# Reviewing a minibinder against an actinomycete barstar-domain protein

The starting design was a helical minibinder of 67 residues, set against a barstar (barnase inhibitor) domain-containing protein from Actinomycetes.

Target sequence: MNFQVYVLVNEEYGDVVVAAEEIEGFFVAPEAENSKVVFHGVSEVSEERTVIEEGVLKIVDFRRQKVGEYYIGRVILGEREAGSPGGPATRVPCRFFGDRCDCPGAAKVWRRWAMGGIVEGEWLRWPAIEHCSWLHVVQNAWFTAGHRAARYGANDIVYLNGSNIYNKASFYCAFGEAVNGPGGYMGSNLDAMADCMSSNCGDGALAKIIWRDFEVSQRLLECSFVEAILDIMHEKQVDVDAC

Starting design: MKEIRRLVYQSASLLMKEDHPSILSAAVEAISFEPEGIKKLVKAMEERKEKLSPELKELLEKLKKEI

In silico complex, binder last:
Amino acid sequence: MNFQVYVLVNEEYGDVVVAAEEIEGFFVAPEAENSKVVFHGVSEVSEERTVIEEGVLKIVDFRRQKVGEYYIGRVILGEREAGSPGGPATRVPCRFFGDRCDCPGAAKVWRRWAMGGIVEGEWLRWPAIEHCSWLHVVQNAWFTAGHRAARYGANDIVYLNGSNIYNKASFYCAFGEAVNGPGGYMGSNLDAMADCMSSNCGDGALAKIIWRDFEVSQRLLECSFVEAILDIMHEKQVDVDAC
Amino acid sequence: MKEIRRLVYQSASLLMKEDHPSILSAAVEAISFEPEGIKKLVKAMEERKEKLSPELKELLEKLKKEI
Repeated sequence: MNFQVYVLVNEEYGDVVVAAEEIEGFFVAPEAENSKVVFHGVSEVSEERTVIEEGVLKIVDFRRQKVGEYYIGRVILGEREAGSPGGPATRVPCRFFGDRCDCPGAAKVWRRWAMGGIVEGEWLRWPAIEHCSWLHVVQNAWFTAGHRAARYGANDIVYLNGSNIYNKASFYCAFGEAVNGPGGYMGSNLDAMADCMSSNCGDGALAKIIWRDFEVSQRLLECSFVEAILDIMHEKQVDVDAC
Repeated sequence: MKEIRRLVYQSASLLMKEDHPSILSAAVEAISFEPEGIKKLVKAMEERKEKLSPELKELLEKLKKEI
């Protein structure tokens, strides 16, 4: 069953402007040429106004609960484009005046997120090139859920599997999950990770990381990045047991 | 009033893009647009001002003028 994952809301009045199954032209490569945004599979579209000054794009799950959010600002709605009556997806072209999301893989991750039930290790089922897309969604969803930049897990020892850490994004996916559970966030860059590590919502403090297959991580990652991670862990009094 | 709402949203968006999670927590609270939440956001940005991009520093100054 298809459902409307994307809900454009007029924040000024709180009303739904567009509810759609898919969005085209919003999740784009960083250097992509500016193009129109198109909502596909539209089930709701406001007929009262075509100009929205404070548009917010919400990502919702199958229960219609907000799981992600993007501020858009001004939106101009184009005319509804329909195929045959009762045919495939209705389209609504738009102009977004705010920035688009520069993570092109995020749309696929959001569709998975909207189904709920994120399990341990699920990010590994995605190609390594998409780990940055997973991480982007983790960050957005974490704060949309009202969580803080902090350690929530209660375990004083966490485990990393170095054979799964293909790139920088893979590391942050692994570490966030190890500390905060499936879909967990512990930063997406070194400064952000250090910030998250300075706060605890759970019992005690993180004491040790057991980094299994560490040699594999060293081969896959830049030496300077691994050294920076270890420096931060030392600074935060977290013992790293490389094995 | 509308200007401060826009500034808070713009700040939250850029803070997320640049990944300033401690400040972003304050920005999310500021979306209630209560004066106390906005002051917390400004305080959090000031405490980490040296790490802010020029764009975030500009938003900080605009926010300070609105409170």

All structures here were predicted, and every verdict on binding was computed from them rather than measured.

The binder sat on the target through its first two helices and the loop between them. On helix 1, Lys2 formed a salt bridge with target Glu12, Tyr9 lay against target Glu11, Val56 and Tyr71, and Met16 rested on target Gln139 and Asn140. Loop residue Asp19 hydrogen-bonded to target Gln139, Tyr185 and Ser188. On helix 2, Pro21 nestled among target Ala149, Tyr185, Ala192 and Cys196, Leu24 and Val28 covered target Phe143, and Ser25 hydrogen-bonded to the backbone of target Ala149.

Each round mutated the template, meaning the best design so far, and was compared with it.

## Round 1: D19F

With D19F, predicted binding was far weaker. Asp19 had accepted hydrogen bonds from target Gln139, Tyr185 and Ser188, including the Ser188 backbone. The mutant could not be placed on the target with confidence. A phenyl ring is bulkier and cannot replace those bonds, which suggests that this polar site anchored the binder. The template kept Asp19.

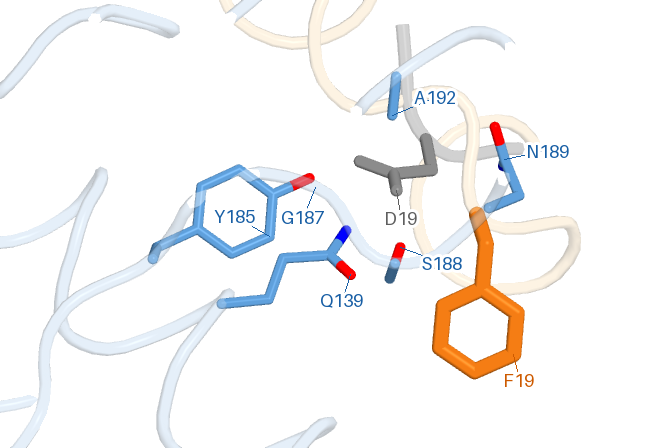
D19F, with the old side chain in gray, the new one in orange and target residues, including Gln139, Tyr185 and Ser188, in blue. Each close-up shows one of several predicted models, with close polar atoms joined by dashes; the discussion ignores those that don't recur across predictions.

## Round 2: Q10M

Q10M left predicted binding essentially unchanged. On helix 1, Gln10 had only grazed target Tyr71, whereas methionine settled against it, and binder Arg48 gained a salt bridge with target Asp195. Methionine suits an aromatic neighbor, but the extra contact brought no clear benefit and the mutation was not kept.

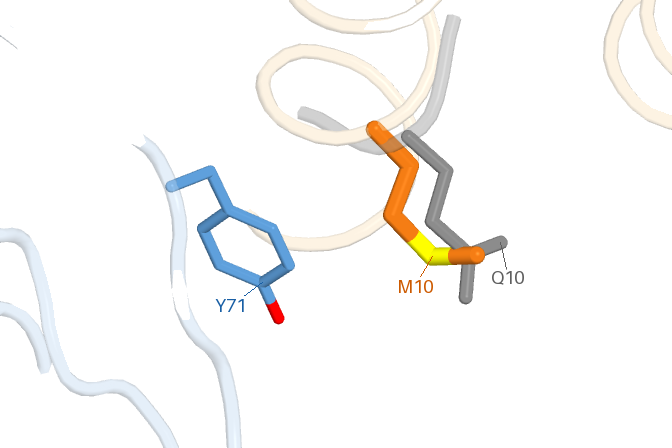
Q10M beside target Tyr71.

## Round 3: E29A

The E29A mutant was predicted to bind better. Neither residue at this helix 2 position made a lasting contact with the target. Elsewhere, binder Pro21, the Ser22 backbone and Arg48 all engaged target Asp195, through packing, a hydrogen bond and a salt bridge respectively. The effect was probably indirect, with helix-favoring alanine perhaps helping helix 2 to seat. This design became the template.

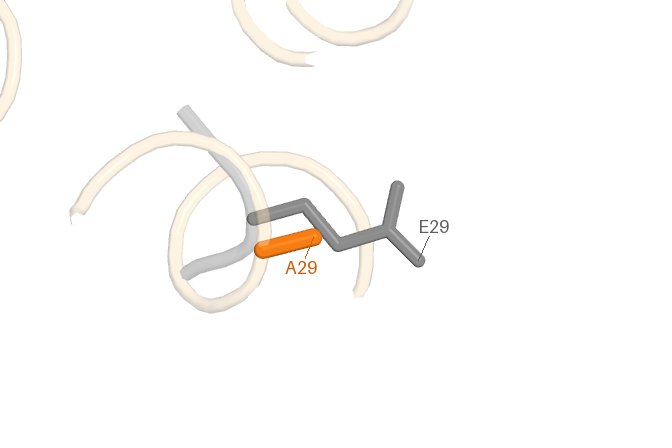
E29A, with no target residue near enough to be drawn.

## Round 4: V28L

V28L made no appreciable difference to predicted binding. Leucine lay on target Phe143 as valine had, while binder Gln10 lost its contact with target Tyr71. Either aliphatic side chain seemed adequate at this edge of the ring, and Val28 stayed.

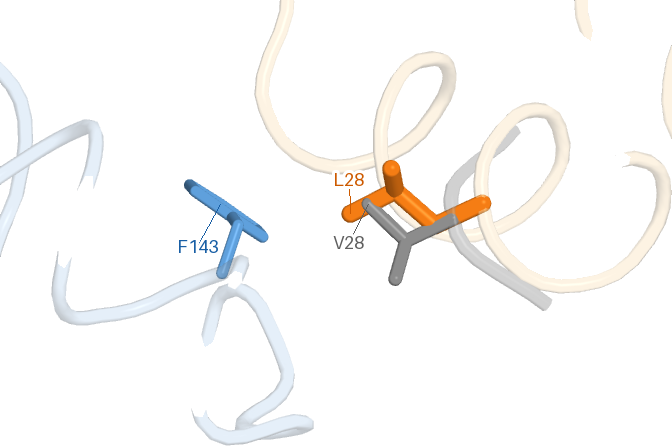
V28L against target Phe143.

## Round 5: L24S

L24S was predicted to bind much worse. Serine still touched target Phe143, and binder Ser25 now did too, but small polar residues offer an aromatic ring little of leucine's nonpolar surface. The binder also lost the Ser22 backbone bond to target Asp195 and a salt bridge from Lys51 to target Asp191. Poorer burial of the ring was the likely cause. Leu24 was retained.

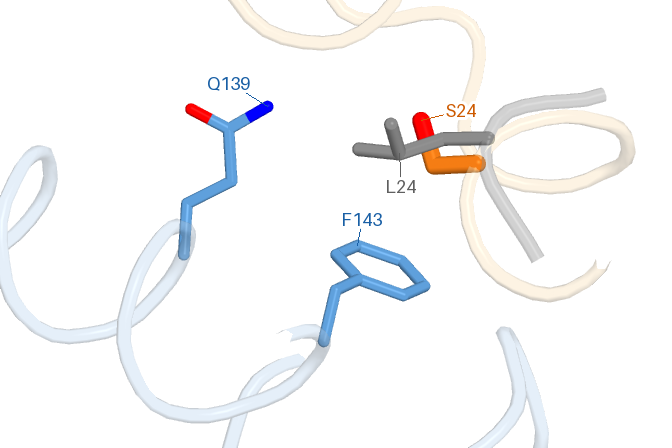
L24S near target Gln139 and Phe143.

## Round 6: S25N

Predicted binding weakened with S25N. Like serine, asparagine touched target Arg148 and hydrogen-bonded to the Ala149 backbone, and it added packing on Ala149. However, binder Pro21 and the Ser22 backbone both let go of target Asp195. The larger side chain may have nudged the start of helix 2 out of place. The template was unchanged.

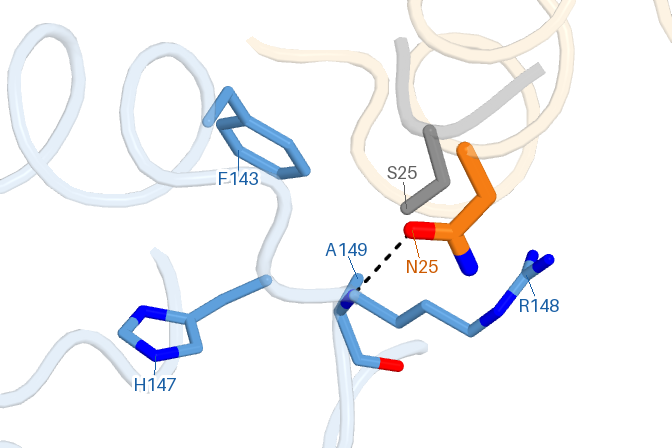
S25N with target Phe143, His147, Arg148 and Ala149.

## Round 7: R48L

R48L also gave weaker predicted binding. From helix 3, Arg48 had formed salt bridges with target Asp191 and Asp195, while leucine made no persistent contact. Binder Pro21 and Ser22 lost their hold on Asp195 too. A long, positive side chain suits this acidic patch and may have steadied the neighboring contacts, so Arg48 remained.

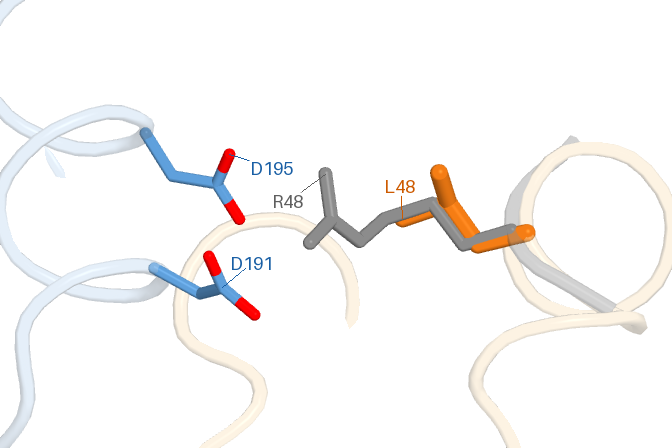
R48L near target Asp191 and Asp195.

## Round 8: A26E

With A26E, predicted binding was stronger. Neither alanine nor glutamate at this helix 2 position held a steady target contact, and binder Lys51 lost its salt bridge to target Asp191, so this round's contacts did not explain the gain. Glu26 did pair with target Arg148 in a later model, making charge attraction a possible reason. The mutation joined E29A in the template.

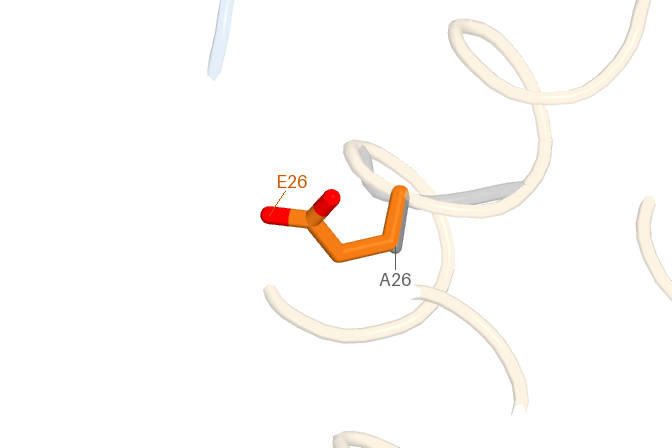
A26E, with no target residue close enough to be shown.

## Round 9: K2Y

The K2Y mutant was predicted to bind far worse. Lys2, at the start of helix 1, had formed a salt bridge with target Glu12, and tyrosine found no stable partner. Losing a positive charge beside an acidic target loop probably accounted for the drop. Lys2 stayed.

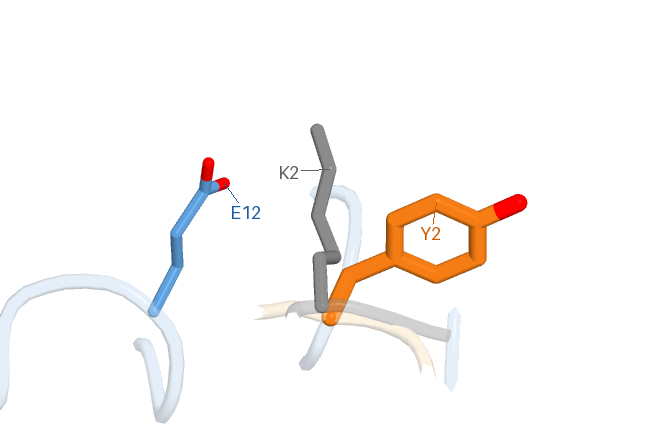
K2Y beside target Glu12.

## Round 10: S25L

S25L made predicted binding much weaker. Leucine lay against target Gly146 and Arg148 but could not keep serine's hydrogen bond to the Ala149 backbone. As with asparagine, binder Pro21 and the Ser22 backbone released target Asp195, and a new salt bridge from binder Arg5 to target Glu54 did not compensate. Together, these variants suggested that extra size was costly here, and more so without the hydrogen bond. Ser25 was kept.

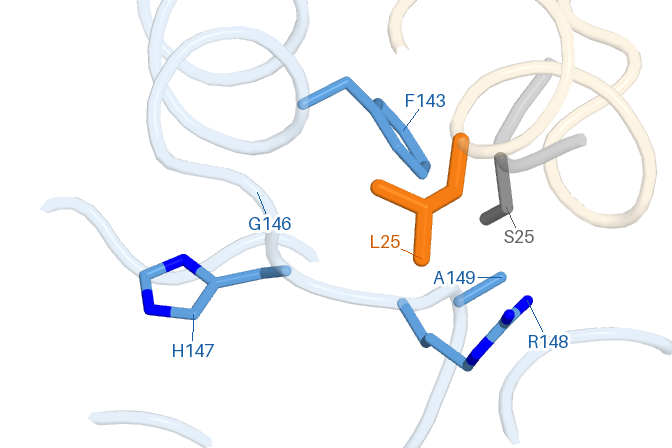
S25L with target Phe143, Gly146, His147, Arg148 and Ala149.

## Round 11: S13L

Predicted binding fell sharply with S13L. Ser13, on helix 1, had no regular target contact, and leucine only brushed target Tyr71. Binder Arg5 lost a salt bridge with target Glu11. The added bulk may have disturbed the helix, although these modest changes hardly explained so large a loss. The mutation was dropped.

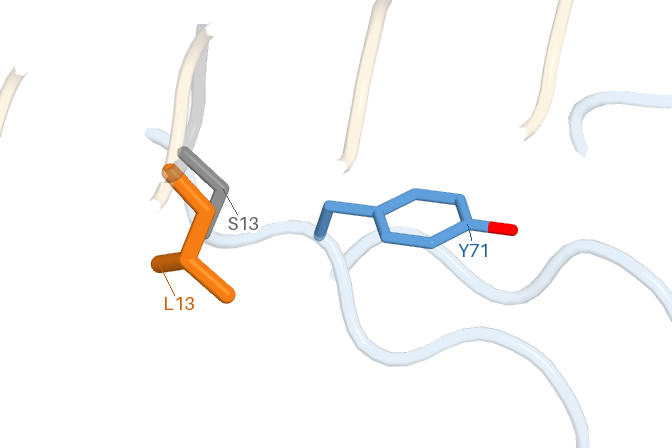
S13L near target Tyr71.

## Round 12: S22G and K62E

Together, S22G and K62E were predicted to bind much worse. Ser22 had hydrogen-bonded to target Asp195 through its backbone and side chain, whereas glycine merely skimmed Ala149 and Asp195. Binder Pro21 also left Asp195. Position 62, on helix 4, had no steady target contact in either form. Losing the serine hydroxyl and loosening the helix was the more visible explanation, but the charge reversal was not tested separately. Neither mutation was kept.

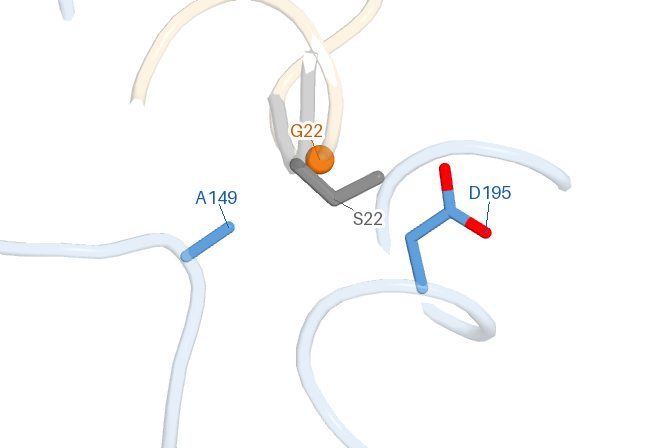
S22G near target Ala149 and Asp195.

## Round 13: Y9R and A12I

The pair Y9R and A12I gave stronger predicted binding. Arginine preserved tyrosine's packing on target Val56 and Tyr71 and added salt bridges to target Glu11 and Glu69. Its aliphatic stem and charged tip suit such a mixed surface. Ile12, like Ala12, had no lasting target contact. Binder Arg5 switched from target Glu11 to Glu54, and binder Phe33 came to rest on Glu11. Arg9 offered the more direct explanation, but neither mutation was tested alone. Both entered the template.

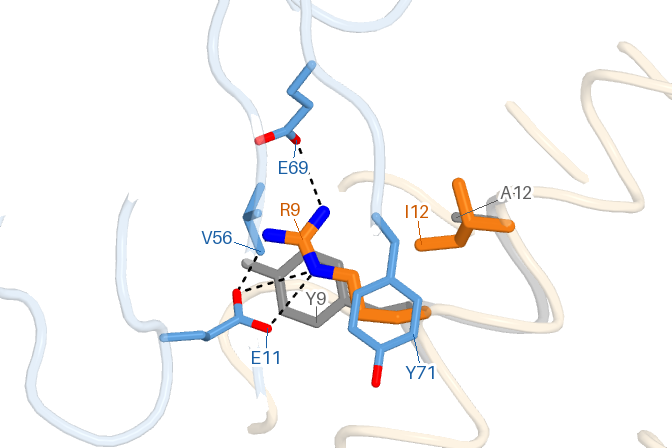
Y9R and A12I with target Glu11, Val56, Glu69 and Tyr71.

## Round 14: R5W

R5W was predicted to bind worse. Tryptophan traded the Arg5 salt bridge with target Glu54 for packing on target Glu11, which binder Phe33 no longer touched. Neighboring binder Arg6 took over Glu54, perhaps softening the loss. This acidic surface appeared to prefer a positive charge to an aromatic ring, and Arg5 stayed.

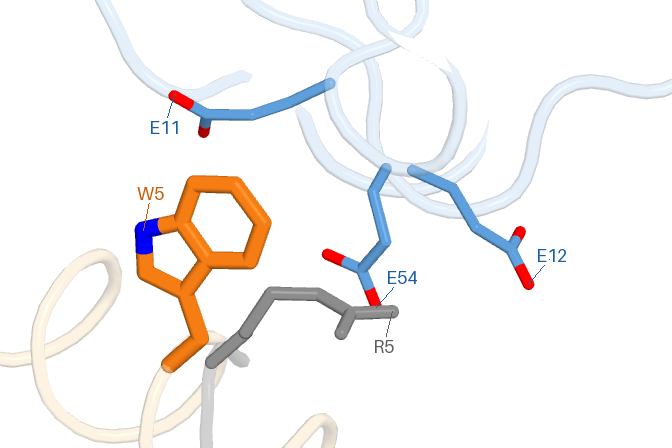
R5W among target Glu11, Glu12 and Glu54.

## Round 15: P21Y and S25W

Combining P21Y with S25W made predicted binding far weaker. Tyr21 kept proline's contact with target Tyr185 but left Ala192, Asp195 and Cys196, reaching instead to Trp142, Phe143, Ala149 and the His147 backbone. Trp25 lay along target Gly146, His147 and Arg148 without the hydrogen bond to Ala149. Salt bridges from binder Arg5 to target Glu54 and from binder Glu26 to target Arg148 disappeared. The large rings probably displaced helix 2, though the blame could not be divided between them. Both were discarded.

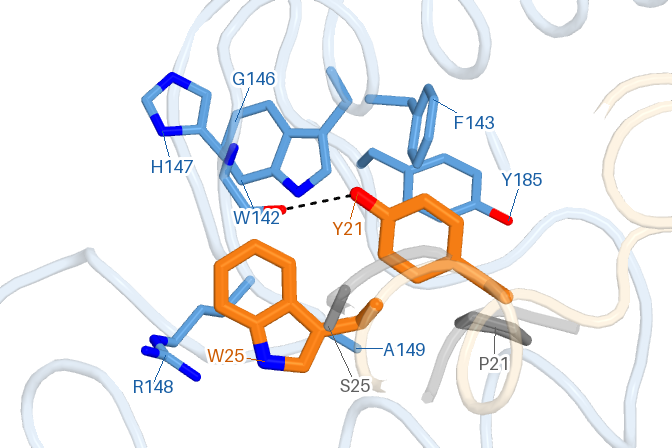
P21Y and S25W with target residues including Trp142, Phe143, His147, Arg148 and Tyr185.

## The final design

The best design came from round 13 and carried Y9R, A12I, A26E and E29A. It was predicted to bind far better than the start, with a confidently modelled interface.

Final design: MKEIRRLVRQSISLLMKEDHPSILSEAVAAISFEPEGIKKLVKAMEERKEKLSPELKELLEKLKKEI

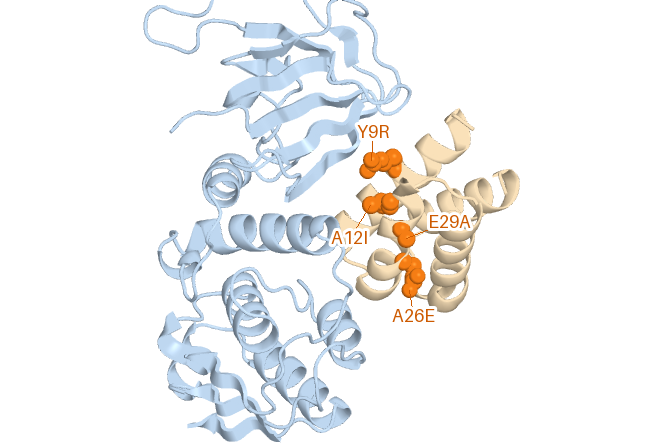
The whole final complex, with the target in pale blue, the binder in pale orange and side chains that differ from the start as orange spheres.

## What this target wants

The predictions favor a compact polar core: aspartate at binder position 19 for target Gln139, Tyr185 and Ser188, and a small hydrogen-bonding serine at 25 for the target Ala149 backbone. Pro21 and Ser22 by target Asp195 look worth keeping, although each was changed only alongside another mutation. Target Phe143 wants nonpolar cover, supplied by Met16, Leu24 and either valine or leucine at 28.

Around this core, the models favor positive side chains facing the target's acidic loops and strands: Lys2, Arg5 and Arg9, the last tested only with Ile12. Arginine also outperformed leucine at 48, although its salt bridges were not among the final model's steady contacts. Glutamate at 26, near target Arg148, and alanine at 29 both improved predicted binding.

The changes to avoid, on these predictions, are added bulk at binder positions 13, 19 and 25, a small polar residue at 24, and aromatic or aliphatic replacements for the positive charges at 2, 5 and 48.